# Mutating a minibinder against a Streptomyces acyl carrier protein

The target is an acyl carrier protein from Streptomyces.

Target sequence: MTDTADRTAPVTAEDIRDWLADRVAFYLEVSADSIPPDVKFVEMGLDSVYAMTMCGDIEDRFELEVEPTIAWDHPTVAALTAHLHDVLGRR

Starting binder: SNLRLTIVRNMLRRLRRFARERSGPRARFMYRFYFNLLRALLEKLRRAAEDGEFRRLVERSQRELEAAEGKEDIELYIRIVEDLVRFLER

Here is the predicted structure of the unmutated complex.
């Protein structure tokens, strides 16, 4: 059996989701396991300062530019994951 | 401290990017957006400040920012955040 790992393989939606949950958990000082994928960031207590910080972390992790409003435009882990996966798939 | 430094470094990068690219129909909205975001950041830092020198820096920055409301003074926003970064890197 050969290892078919591809160093240029696209980032998966699962990888994006898990990474976002970890980041949100870091800002809110909770366990990543407690981050509900379908609850709005604002309802979890993610304020505008943390949302902006998340935008910067997204840019660093995925090497892309995002609008500073991205967490309001895609306001849950699930919605933001789908958006980023689509953006990363088009490049 | 890692979280605070991450926050202010990310803010500085975004302000500098906006300063280079500010034009077109979104610019007026983005000035207001960054003003309100910096206002929120300074209040978060003020509430968490345990060091008197840092608290005084934050409170001075708050006064400067409020005095500049509506003036679209991106260089002021950048200077405020640069001072915060320099303090937090010490």
């Amino acid at each position: 059996m050969t290892d078919t790992a591809d160093r240029t393989a696209p980032v998966t939606a699962e990888d994006i989701r898990d990474w976002l949950a970890d980041r949100v958990a870091f800002y809110l000082e909770v366990s990543a396991d407690s981050i509900p994928p379908d609850v709005k960031f604002v309802e979890m207590g993610l304020d505008s300062v943390y949302a902006m910080t998340m935008c910067g972390d997204i840019e660093d992790r995925f090497e892309l530019e995002v609008e500073p409003t991205i967490a309001w435009d895609h306001p849950t882990v699930a919605a933001l994951t789908a958006h980023l996966h689509d953006v990363l798939g088009r490049r | 401290s890692n979280l605070r430094l991450t926050i202010v470094r990310n803010m500085l990068r975004r302000l500098r990017r906006f300063a280079r690219e500010r034009s077109g129909p979104r610019a007026r909205f983005m000035y207001r957006f960054y003003f309100n975001l910096l206002r929120a950041l300074l209040e978060k830092l003020r509430r968490a400040a345990e060091d008197g020198e840092f608290r005084r820096l934050v409170e001075r920055s708050q006064r400067e920012l409020e005095a500049a409301e509506g003036k679209e003074d991106i260089e002021l926003y950048i200077r405020i955040v640069e001072d915060l970064v320099r303090f937090l890197e010490r």

Every structure and binding outcome here comes from computational prediction, not from measurement.

## The target's M52 and V49

Round 1 tries N10->T in the binder's first helix, and the predicted complex appears more stable than with the starting design. N10 hydrogen-bonds to the target's D57 and T53 backbone and rests against its G56. Threonine gives these up and packs on the target's M52, as the binder's M11 now does too. Nonpolar contact with methionine may be worth more here than those hydrogen bonds. This design becomes the baseline.

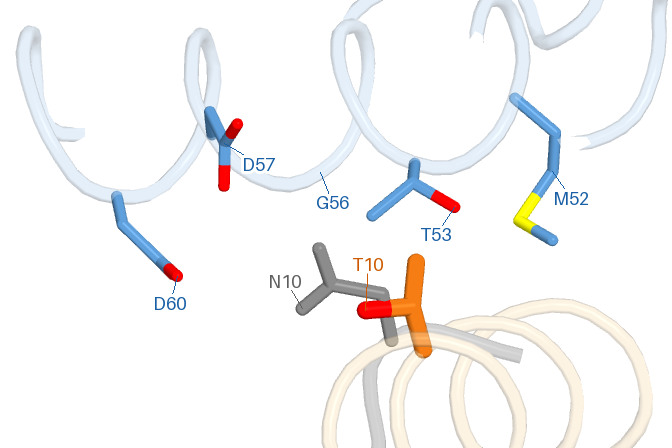
N10->T near the target's M52, T53, G56, D57 and D60, with the old side chain in gray, the new one in orange and target residues in blue. These views use one predicted model apiece and draw its polar contacts as dashes; only those that persist from model to model count as bonds in the text.

Round 2 makes L41->F in the second helix, and predicted affinity probably sinks below the baseline. Both side chains pack on the target's V49, so the ring finds no new partner. Elsewhere, the binder's L3 reaches the target's F26, while its R14 and R17 lose packing on the target's P68 and E65. The extra bulk may shift how the binder sits. L41 stays.

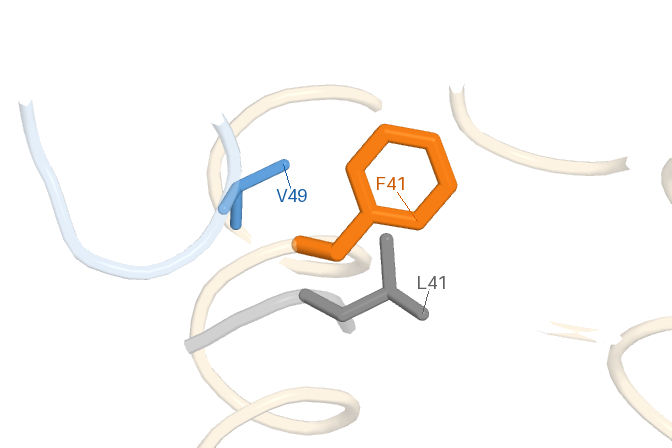
L41->F beside the target's V49.

## The aromatic patch and the area around M52

Round 3 brings L3->M, near the start of the first helix, and predicted affinity improves. Leucine packs on the target's Y27, while methionine reaches both Y27 and F26. A longer, flexible side chain plausibly fits these aromatic rings better. The binder's R26 and M30 also pick up the target's T69, though its L41 leaves V49. M3 joins the baseline.

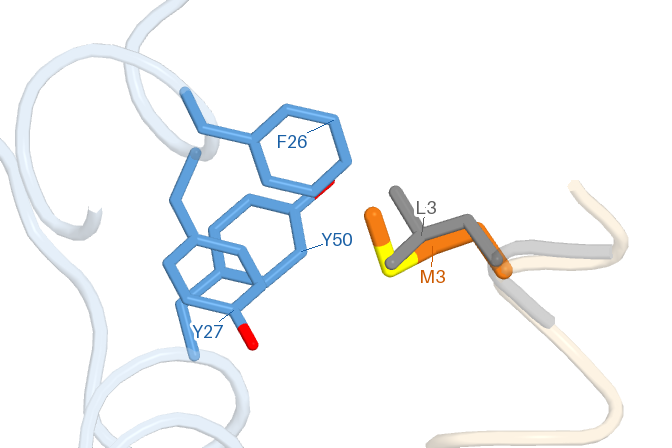
L3->M with the target's F26, Y27 and Y50.

In round 4, with L37->E in the second helix, binding is predicted to be far poorer. Leucine packs on the target's S48 and M52, whereas glutamate only hydrogen-bonds to S48. That bond probably cannot repay the lost packing and the cost of putting a negative charge against a nonpolar patch on an acidic protein. L37 is retained.

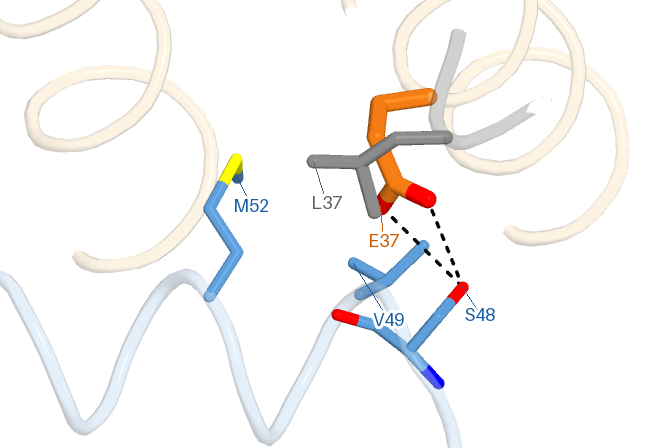
L37->E with the target's S48, V49 and M52.

Round 5's mutation, M11->L in the first helix, is likely detrimental to predicted binding. Either residue packs on the target's M52. The binder gains contacts with the target's T69 and V49, while its R17 stops packing on E65. These shifts do not clearly explain the decline. The baseline keeps M11.

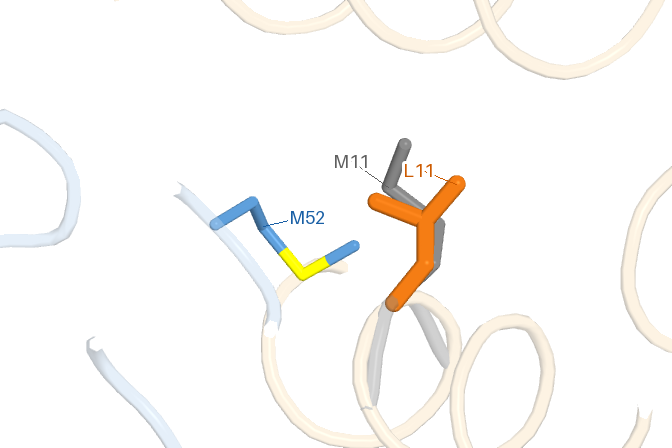
M11->L against the target's M52.

## The fourth helix and the target's E59 region

Carrying E75->D in round 6, the modelled complex appears as stable as the baseline. This position in the binder's fourth helix has no consistent contact with the target in either form, and the mutation preserves its charge. E75 remains.

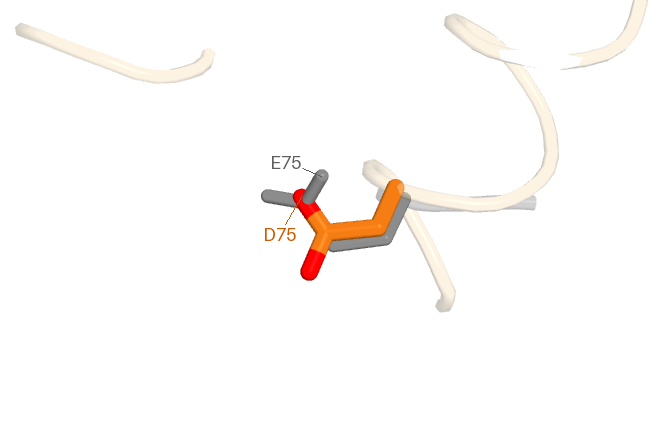
E75->D, with no target residue near enough to draw.

Round 7 tests R17->Y in the first helix, and predicted affinity falls far below the baseline. Arginine forms a salt bridge with the target's E59 and packs on its E65. Tyrosine only grazes E65, and the binder's R14 loses the target's P68. The lost charge may contribute, but so may a rigid ring that fits poorly and disturbs its neighbors. The mutation is dropped.

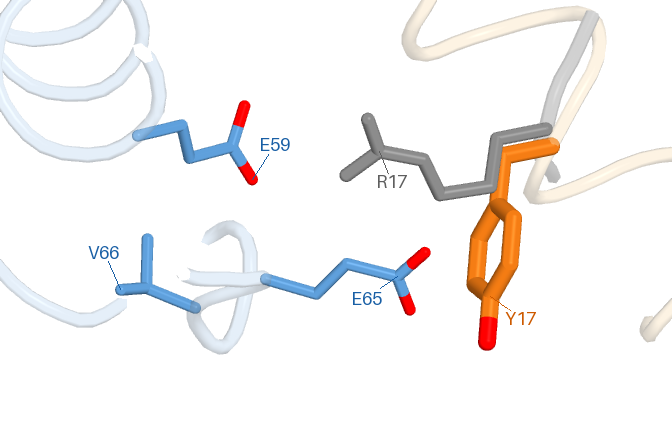
R17->Y near the target's E59, E65 and V66.

Round 8 moves one helical turn back for R14->F, and computed affinity improves. Arginine pairs with the target's E59 and packs on its P68. Phenylalanine surrenders the salt bridge but lies against M52, C55, G56, E59 and P68, suggesting that this spot rewards broad nonpolar coverage over charge.

The binder's neighboring arginines adjust too: R13 hydrogen-bonds to the target's G56 backbone, and R17 gains a salt bridge with E65 and a hydrogen bond to the V66 backbone. F14 enters the baseline.

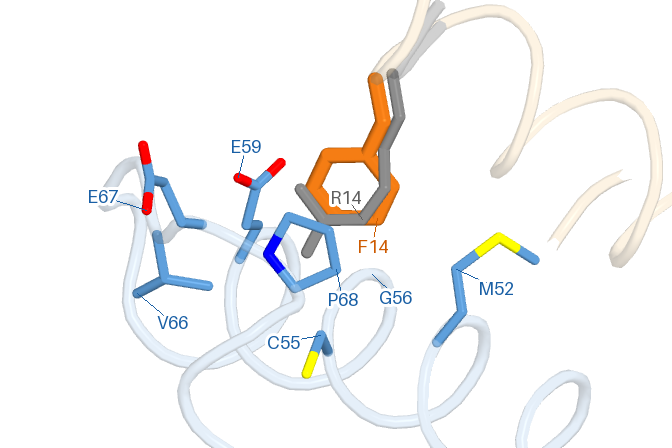
R14->F among the target's M52, C55, G56, E59, V66, E67 and P68.

In round 9, M11->L is made again, now alongside F14, and predicted binding is comparable to the baseline. Leucine once more takes over methionine's contact with the target's M52. Perhaps F14, which also covers M52, makes position 11 less sensitive, though the contacts do not settle this. M11 stays.

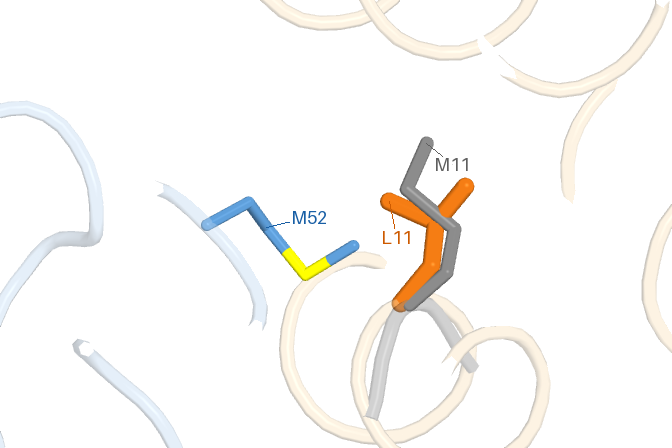
M11->L beside the target's M52.

## Along the binder's second helix

Round 10's M30->K is likely neutral for predicted binding. Methionine packs on the target's E67 and T69, while lysine forms a salt bridge with E67. The binder's R26 loses its own bridge to E67, so one charge pair seems simply to replace another. M30 is kept.

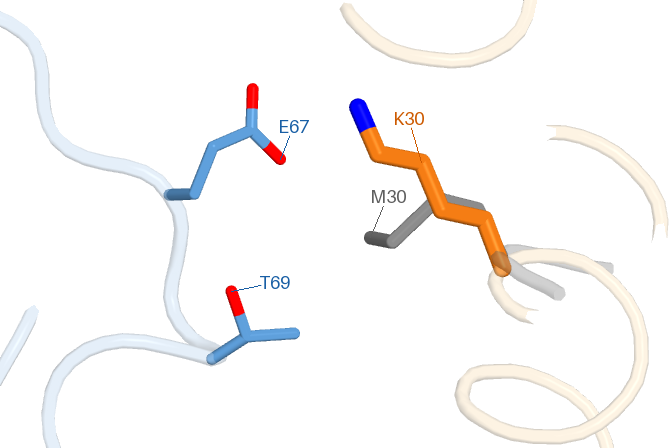
M30->K with the target's E67 and T69.

With K44->W in round 11, the predicted complex looks about as stable as the baseline. Lysine pairs with the target's D47 and packs on its V49 and Y50. Tryptophan keeps the packing without the salt bridge, and the binder's I7 and L41 gain contact with the target's T53 and V49. Either the bridge is worth little or the added packing offsets it. K44 remains.

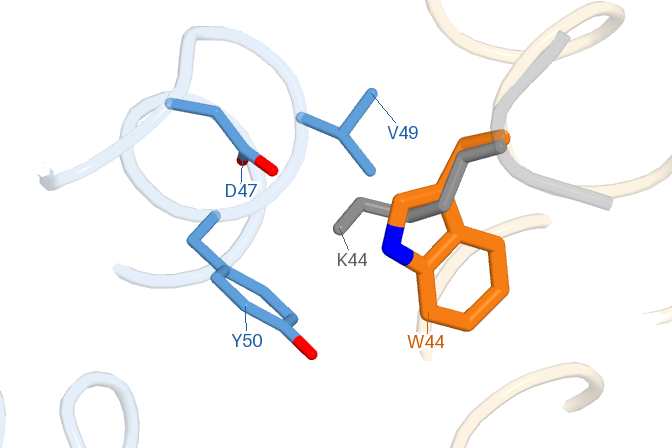
K44->W near the target's D47, V49 and Y50.

Round 12 tries Y34->F, and predicted affinity probably stays level. Both rings pack on the target's P68, which suggests that tyrosine's hydroxyl adds little. The baseline keeps Y34.

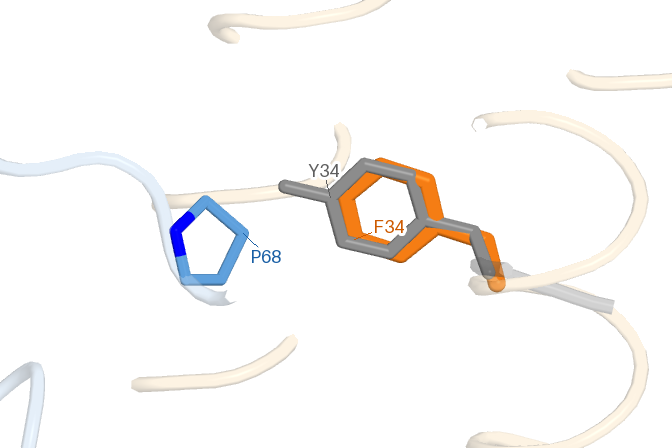
Y34->F against the target's P68.

Round 13 makes L37->V, and modelled affinity is maintained. Valine preserves leucine's packing on the target's S48 and M52 and also touches V49. Set beside the glutamate result, this suggests that nonpolar character matters more here than exact size. L37 stays.

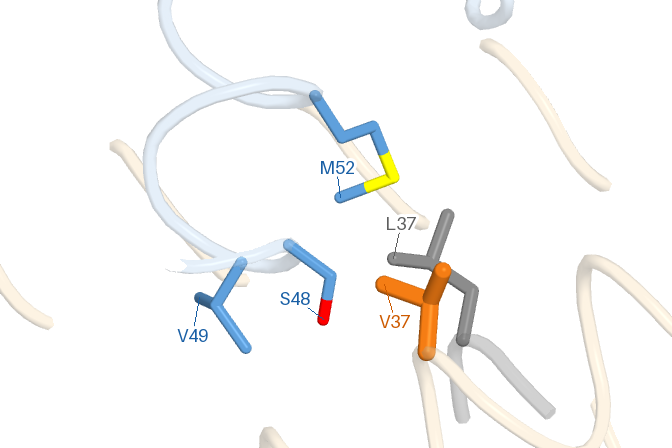
L37->V with the target's S48, V49 and M52.

## The acidic patches at either end

If R13->K is made in the first helix, as in round 14, binding is expected to be comparable. Arginine forms salt bridges with the target's E59 and D60 and hydrogen-bonds to its G56 backbone. Lysine keeps only the E59 bridge, so the other links appear dispensable. R13 is retained.

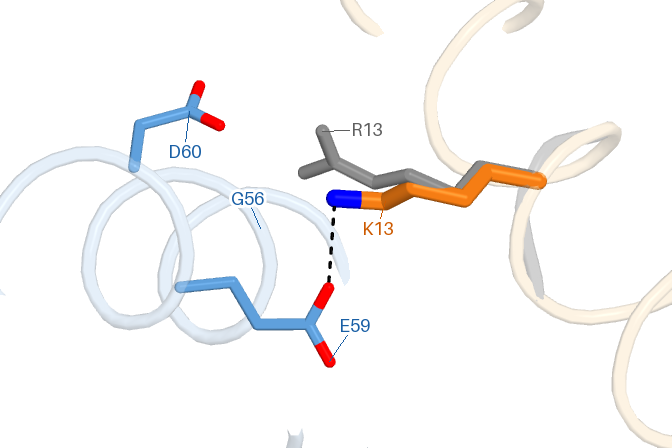
R13->K near the target's G56, E59 and D60.

Round 15's A40->L, in the second helix, is likely neutral for predicted affinity. Alanine just brushes the target's S48 and V49, while leucine packs on both and on D47. Other contacts come and go, with the binder's K44 leaving the target's Y50 and its R17 leaving the V66 backbone, so gains and losses may cancel. A40 stays.

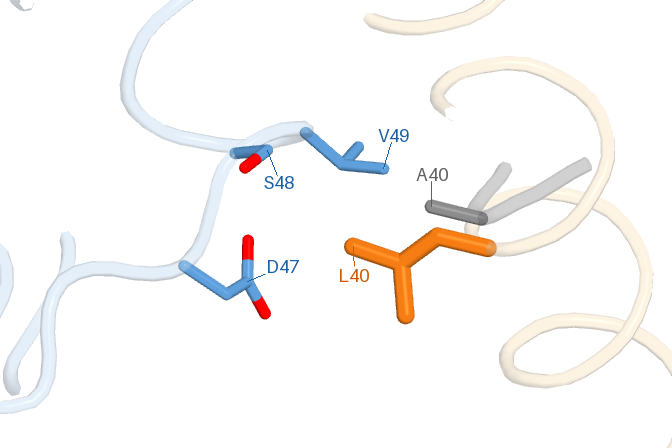
A40->L with the target's D47, S48 and V49.

Carrying R17->A in round 16, the modelled complex appears as stable as the baseline. Arginine's salt bridges with the target's E59 and E65 and its hydrogen bond to the V66 backbone all vanish, and alanine makes no lasting contact. Tyrosine's earlier penalty may therefore reflect bulk more than lost charge, although that test preceded F14, which could have reduced the reliance on arginine. R17 remains.

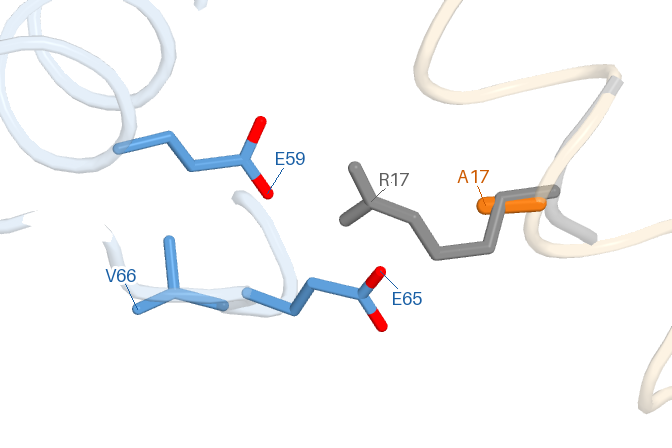
R17->A near the target's E59, E65 and V66.

## What this target wants from a binder

The best design combines N10->T + L3->M + R14->F. It is predicted to bind far better than the starting design, with a confidently modelled interface.

Final binder: SNMRLTIVRTMLRFLRRFARERSGPRARFMYRFYFNLLRALLEKLRRAAEDGEFRRLVERSQRELEAAEGKEDIELYIRIVEDLVRFLER

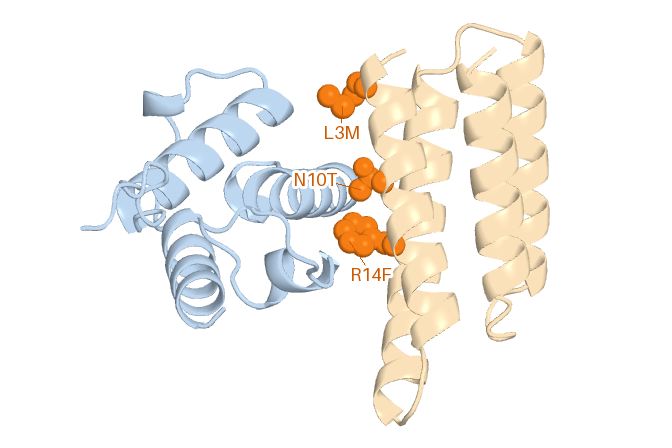
The whole final complex, with the target in pale blue, the binder in pale orange and the side chains that differ from the start as orange spheres.

The predictions favor nonpolar packing centered on the target's M52. On the binder, that means threonine at 10, phenylalanine at 14 and leucine or valine at 37. Methionine is the safer choice at 11, where leucine is at best neutral. Methionine is also favored at 3, against the target's F26, Y27 and Y50, and either tyrosine or phenylalanine at 34 suits its P68. The binder's I7, on the target's V49 and Y50, and F33, on its P68, T69 and W72, extend the interface but are untested.

Positive side chains at binder positions 13, 17 and 44 complement the target's acidic residues, yet individual salt bridges look expendable once F14 is present. Adding lysine at 30 or leucine at 40 brings no predicted gain. The predictions argue against phenylalanine at 41 and, most strongly, against glutamate at 37 and tyrosine at 17.